# Mutating a minibinder against an Amoebophilaceae DNA-binding HTH domain-containing protein

Target sequence, possibly one domain of the protein: MSHRGQIIEKIIRRSGYSITRLAKKLGISRNTLYNRFENANLGYRFIMEVGNIIHYDFTIDFPEMKEEIELMGDTPIRSFDRETAERWKAESKYILLLEKYTKLLGMLAKLANENTLTTLKKEILDFIEKEEKL

Starting binder: NRERREEIKDLKEFIRDAEDDKRELERDRDQIIRNLVRNQMAAADGGGGGDDRREKRRELRRFFNRVIDALIRLLDRFIRAAQERIRDLQ

A model of the two together, with the target as the first chain:
């Protein structure tokens, strides 16, 4: 069977949404969030909550979730219509920028704490040069 | 509608957080760089003479200033993109 935690982790990383900001929005620690990614039977209510935050329709990956959400009598299942797609594109732009910021900050934090620097310095310079070409 | 208003509320919070981060980076730039340089100099187990260490310190300060500049630019671009999104939602 599919591993729900691994699937949502992969999609979150692909979306560019910061793990730190996601954890803050969920009201949990980053450590707790990483533990959730290891849960193969992660609950659909949590998955829906993540989808709402990162603006991704997880019913694409978990079709059975649509039926379970309807049984709960909660908010109607988000479909991927034009309005949602346009909102996702706009939100992806600023979310991507936050993820780039968080990634660069994380690399800087590694330099503060680690002894192995030449490769990381090159990675940081490559990152900055890509960003400056925008 | 409610979904639109909630998104605008979230975007404003993100902008506030980003502006706070930017202000802290600008205010504390020199102290942040001094701490980072100190840690890198200690971690690298300082080989060479005094002139080599002084040049390495100068190179590290230049590098870290460039990183902080890049962080600030990313925050500025995020703020502008988020403000643009708010305008589109209104």
């Amino acid at each position: 069977m599919s591993h729900r935690g691994q699937i949502i982790e992969k999609i979150i990383r692909r979306s560019g949404y910061s793990i730190t900001r996601l954890a803050k929005k969920l009201g949990i620690s980053r450590n707790t969030l990483y533990n959730r990614f290891e849960n193969a039977n992660l609950g659909y209510r949590f998955i829906m909550e993540v989808g709402n935050i990162i603006h991704y329709d997880f019913t694409i990956d978990f079709p059975e979730m649509k039926e379970e959400i309807e049984l709960m009598g909660d908010t109607p299942i988000r479909s991927f219509d034009r309005e949602t797609a346009e909102r996702w594109k706009a939100e992806s732009k600023y979310i991507l920028l936050l993820e780039k910021y968080t990634k660069l900050l994380g690399m800087l934090a590694k330099l503060a704490n680690e002894n192995t620097l030449t490769t990381l310095k090159k990675e940081i310079l490559d990152f900055i040069e890509k960003e400056e070409k925008l | 509608n409610r979904e639109r208003r909630e998104e605008i509320k979230d975007l404003k919070e993100f902008i506030r957080d980003a502006e706070d981060d930017k202000r802290e980076l600008e205010r504390d730039r020199d102290q942040i760089i001094r701490n980072l340089v100190r840690n890198q100099m200690a971690a690298a187990d300082g080989g060479g003479g005094g002139d080599d260490r002084r040049e390495k310190r100068r190179e590290l300060r230049r590098f870290f200033n460039r990183v902080i500049d890049a962080l600030i630019r990313l925050l500025d671009r995020f703020i502008r993109a988020a403000q643009e999104r708010i305008r589109d939602l209104q």

All structures and binding changes here are computed predictions for each variant, not measurements.

## A70V/F78I

On the binder's second helix, A70 touches target I128, and F78 rests against target Y94 and L98. With both mutations made, binding is predicted to be better, so this mutant becomes the baseline.

V70 keeps I128 and also reaches target L104, E131 and E132, while I78 meets L97, L98 and Y101. The pose shifts, bringing binder F14 onto target L98 and breaking some polar contacts. Valine plausibly fills space that alanine leaves empty, but neither mutation can be credited alone.

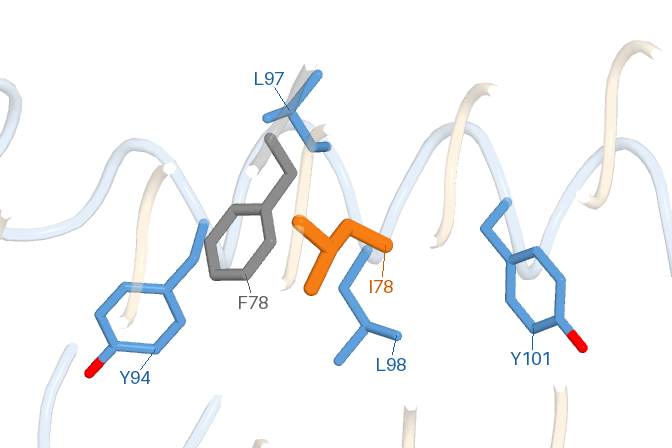
F78I beside target Y94, L97, L98 and Y101, with the old side chain gray, the new one orange and target residues blue. The close-ups each come from a single predicted structure, whose polar contacts are dashed; some don't hold up in repeat predictions, and the text doesn't count them.

## F63L

Binder F63, on helix 2, lies against target I124 and L125. I'd call F63L a heavy loser for predicted binding, and the baseline stays.

The mutant cannot be placed reliably on the target. Leucine is hydrophobic too, so this patch may need the reach and broad face of the ring.

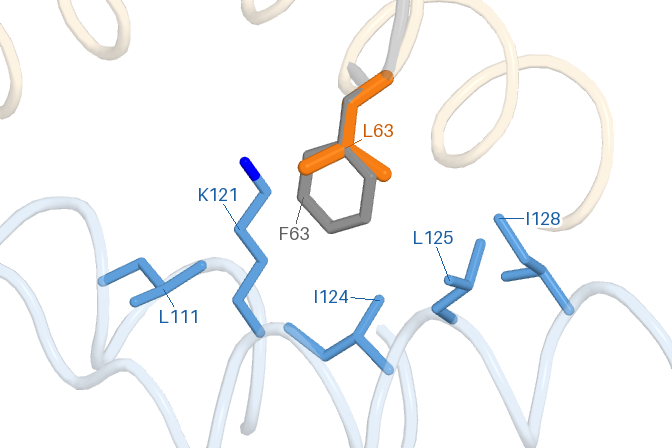
F63L laid onto the earlier pose, near target L111, K121, I124, L125 and I128.

## F14N

On helix 1, binder F14 contacts target Y94 and L98. Against the baseline, F14N is predicted to win on binding, and it is carried forward.

N14 hydrogen-bonds to Y94, binder I78 now touches that tyrosine, and binder D21 regains a hydrogen bond to target Y101. A smaller, polar side chain may suit Y94 while letting its neighbors settle closer.

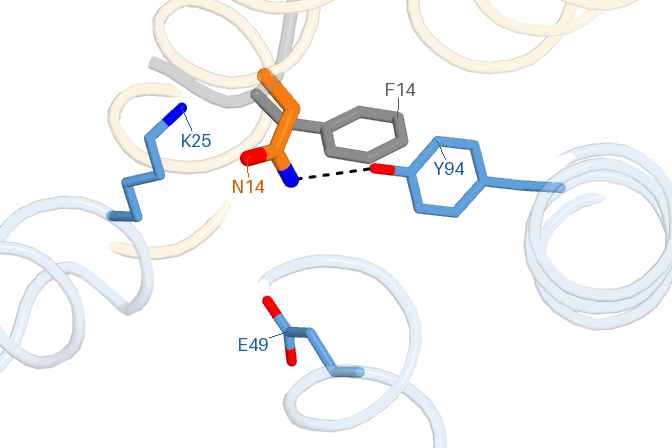
F14N with the old binder laid onto the new pose, near target K25, E49 and Y94.

## L74F

Binder L74 sits mid-interface on helix 2, against target K100 and Y101. The L74F mutant's predicted engagement with the target fades sharply, so leucine stays.

No trustworthy pose emerges. One inference is that a rigid ring fits poorly where the branched leucine sits.

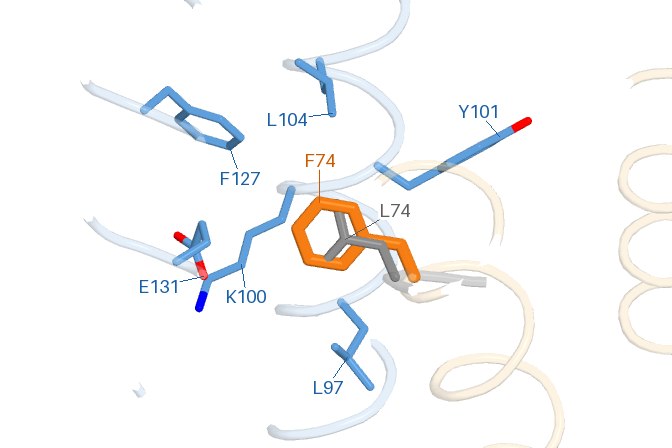
L74F among target L97, K100, Y101, L104, F127 and E131.

## D10E/K12R/L74F

Binder D10 and K12, on helix 1, have no lasting target contact, while L74 touches target K100 and Y101. If all three are mutated, binding is expected to be far poorer. None is kept.

Again the binder's placement is uncertain. Both helix 1 mutations preserve charge, and L74F alone could account for the loss.

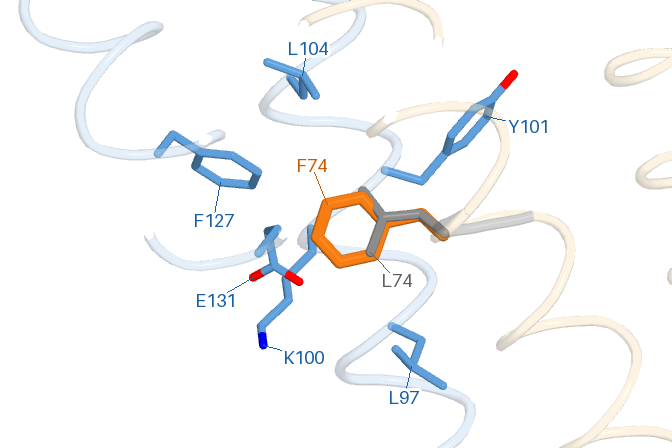
L74F in the triple mutant, laid onto the earlier pose near target K100, Y101 and F127.

## D10E/L71M/L74F

Here D10E and L74F accompany a mutation at binder L71, which nestles against target Y101, L104 and L105. I'd call this combination a major loser for modelled binding, and the baseline holds.

There is no dependable pose to inspect. A flexible methionine one turn away apparently fails to accommodate F74, though its own effect is unknown.

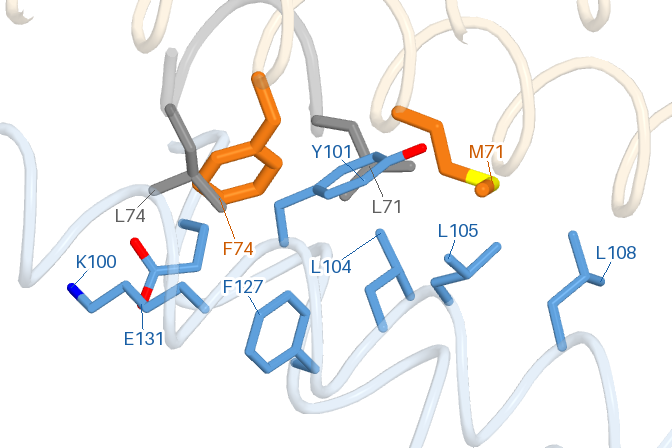
L74F and L71M near target K100, Y101, L104 and L105.

## D10E/A81F/A82Q

Binder D10 has no regular partner, while A81 and A82, late in helix 2, both touch target Y94. This mutant is predicted to beat the baseline on binding and replaces it.

Q82 keeps the Y94 contact, but neither E10 nor F81 engages the target consistently here. Binder E7, N14 and R73 gain packing against target R87, Y94 and E132, respectively, while binder L11 leaves Y94. The benefit may come from these small adjustments, and it cannot be assigned to one mutation.

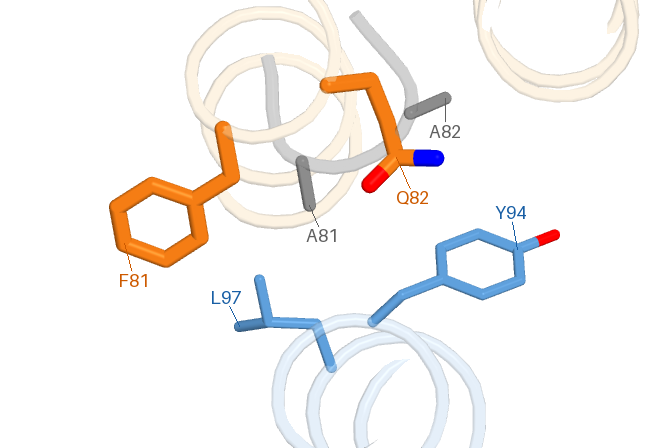
A81F and A82Q beside target Y94 and L97.

## A43L/I68F

Binder A43, near the end of helix 1, touches target N115, and I68 on helix 2 only grazes target L108. The mutant's computed engagement remains about steady, and it is not adopted.

L43 extends to target T116 and F68 settles against L108. However, binder L36 loses target L111, and binder N39 loses hydrogen bonds to the backbone of L111 and E114. Gains and losses may cancel.

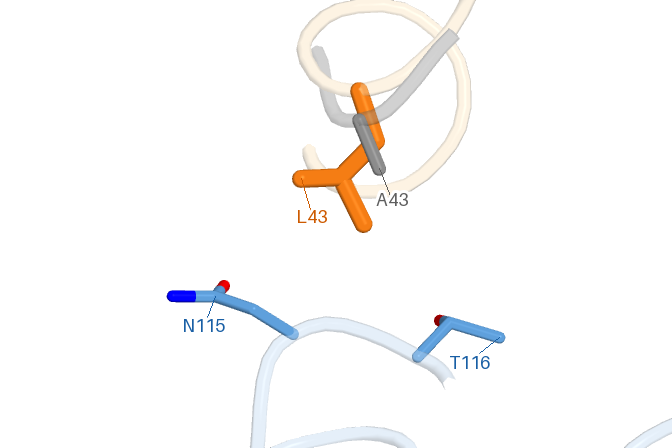
A43L beside target N115 and T116.

## L74F with E10, F81 and Q82 in place

In the current baseline, binder L74 still contacts target K100 and Y101. If L74F is made here, predicted binding is much poorer, so L74 remains.

This time a pose is available: F74 keeps both partners and adds target L104, F127 and E131. Meanwhile, binder V70 loses E131 and E132, and binder R66 loses I128. The ring seems to displace its neighbors, showing how a residue can touch more while the interface suffers.

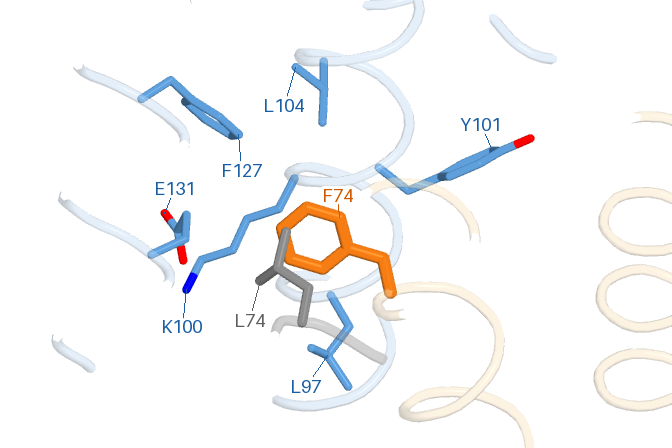
L74F surrounded by target K100, Y101, L104, F127 and E131.

## N14S/D21G/F63I

Binder N14 hydrogen-bonds to target Y94, D21 brushes target Y101, and F63 covers target I124 and L125. On the prediction, I'd call this trio a big loser for binding. It is dropped.

S14 scarcely reaches Y94, G21 has no stable contact, and I63 only skims target K121, L125 and I128. Losing the ring is a plausible cause, given F63L, although glycine may also weaken helix 1.

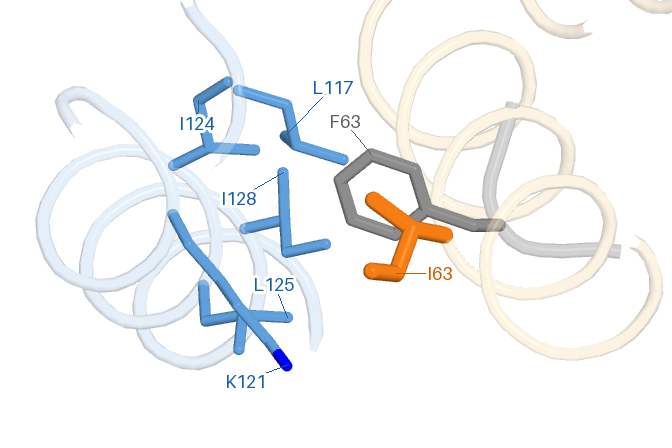
F63I near target L117, K121, I124, L125 and I128.

## D30P

Binder D30 lies in helix 1, with no persistent target contact. Against the baseline, D30P wins on predicted binding and is kept.

P30 also stays out of the interface, but binder Q40 gains contact with target L117 and a hydrogen bond to the E114 backbone. Proline usually bends or breaks helices, so it might reposition this end of helix 1. Direct contacts do not explain the gain.

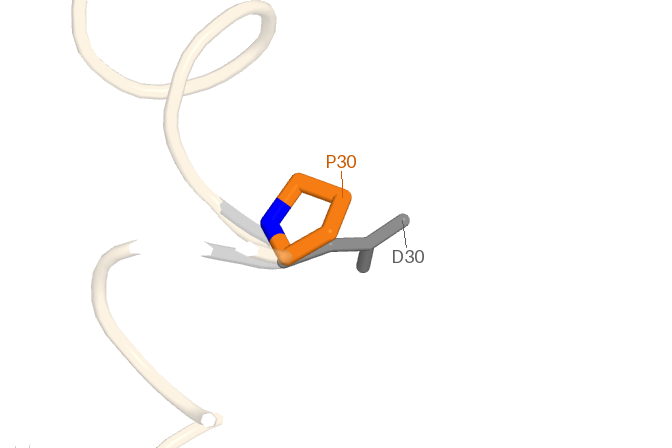
D30P, with no target residue close enough to draw.

## L75Y/I78F/Q82N

Along helix 2, binder L75 touches target Y101, I78 touches Y94, L97 and L98, and Q82 touches Y94. This mutant's engagement is expected to fade severely, and the baseline is unchanged.

The prediction gives no convincing placement. Two added rings could crowd the target helix, but their effects cannot be separated from shortening Q82.

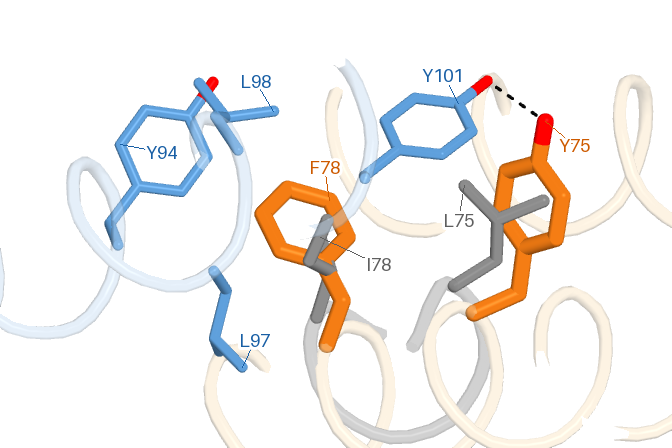
I78F and L75Y near target Y94, L97, L98 and Y101.

## E10R/L36K

On helix 1, binder E10 sits near the like-charged target E91, and L36 lies against target L108, L111 and A112. With both mutated, modelled binding is far poorer, so neither is retained.

R10 forms a salt bridge with E91. K36 still touches L108 and A112 and hydrogen-bonds to the L108 backbone, but it loses L111, and binder N39 and Q40 lose hydrogen bonds to the target backbone. Placing a charge on this hydrophobic patch probably costs more than the salt bridge returns.

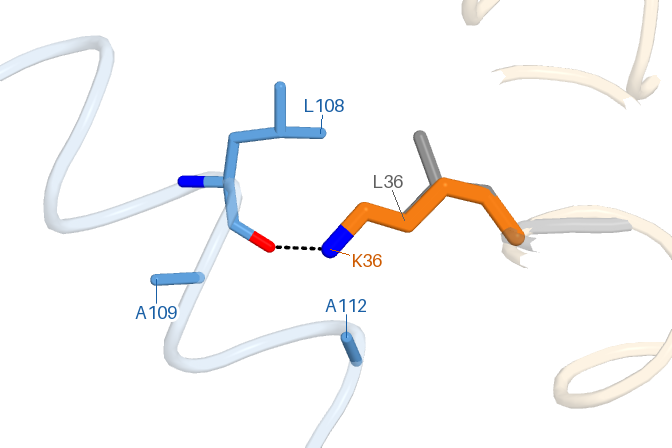
L36K with the old binder laid onto the new pose, beside target L108, A109 and A112.

## V67A

Binder V67, on helix 2, fits among target L104, L108 and I128. I'd call V67A a loser for predicted binding, and valine stays.

A67 keeps L108 and I128 but no longer reaches L104, and binder Q40 and F63 both lose target L117. The smaller side chain likely leaves a gap in the hydrophobic core of the interface.

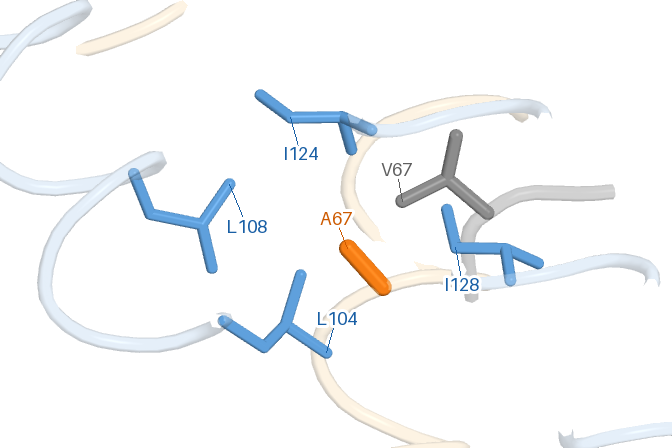
V67A among target L104, L108, I124 and I128.

## V67I/V70A/I78R

Binder V67 and V70 share target L104 and I128, while I78 contacts target Y94, L97 and L98. Against the baseline, this mutant is predicted to lose badly on binding and is set aside.

I67 adds target I124, but A70 keeps only I128 and R78 only Y94. Binder N14 also loses Y94. Thinner packing at 70 and a charge beside the target's leucines are both plausible causes.

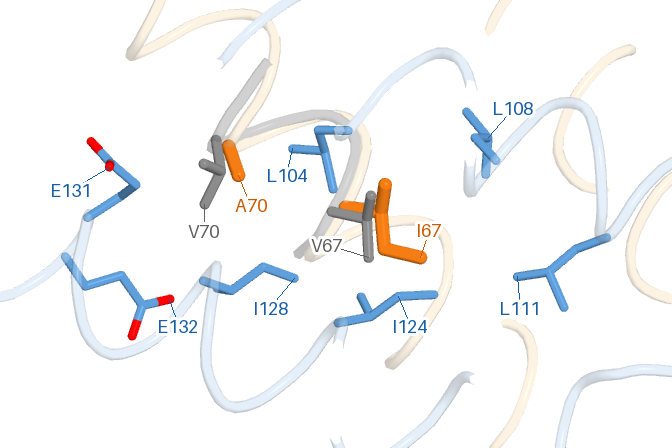
V67I and V70A near target L104, L108, I124, I128, E131 and E132.

## E7K

Binder E7, early in helix 1, leans on target R87. The E7K mutant's predicted engagement remains roughly steady, so the baseline stands.

K7 and binder R85 both form salt bridges with target E91, while binder N14 loses its hydrogen bond to Y94. The changes may offset each other, and salt bridges at an interface's edge often add little because water competes for the charges.

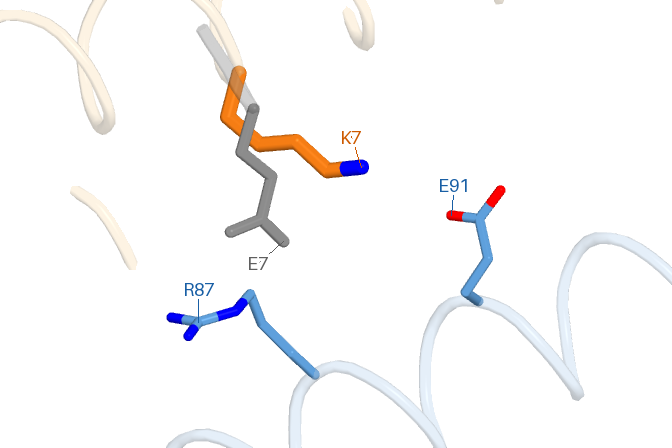
E7K beside target R87 and E91.

## D10E/F14N/D30P/A70V/F78I/A81F/A82Q

The best design carries these mutations and is predicted to bind far better than the starting binder, with a confidently modelled interface.

Final sequence: NRERREEIKELKENIRDAEDDKRELERDRPQIIRNLVRNQMAAADGGGGGDDRREKRRELRRFFNRVIDVLIRLLDRIIRFQQERIRDLQ

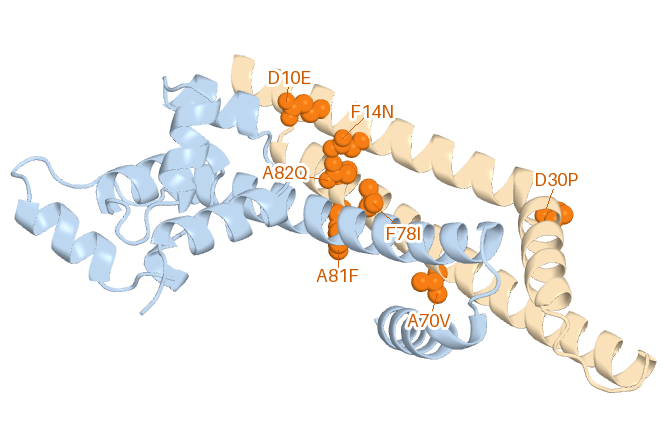
The final complex, with the target pale blue, the binder pale orange and side chains that differ from the start as orange spheres.

## What this target wants from a binder

The predictions favor a closely fitted hydrophobic stripe on binder helix 2. Single mutations give the clearest evidence: phenylalanine over leucine at 63, valine over alanine at 67, and leucine over phenylalanine at 74. V70, L71, L75 and I78 complete the stripe, though they are tested only in combinations. Beside it, binder R66 and R77 form salt bridges with the target's glutamates E129, E131 and E132.

On helix 1, the predictions favor asparagine over phenylalanine at 14, facing target Y94, and probably a hydrophobic residue at 36. The amides of N39 and Q40 hydrogen-bond to the backbone in and around the target's loop. Proline at 30 appears to help indirectly and may not transfer to other binders.

The predictions argue against shrinking 63 or 67, putting phenylalanine at 74 and, less certainly, placing charges at 36 or 78. Extra salt bridges at the edge bring no clear predicted gain, so the fit of the hydrophobic core comes first.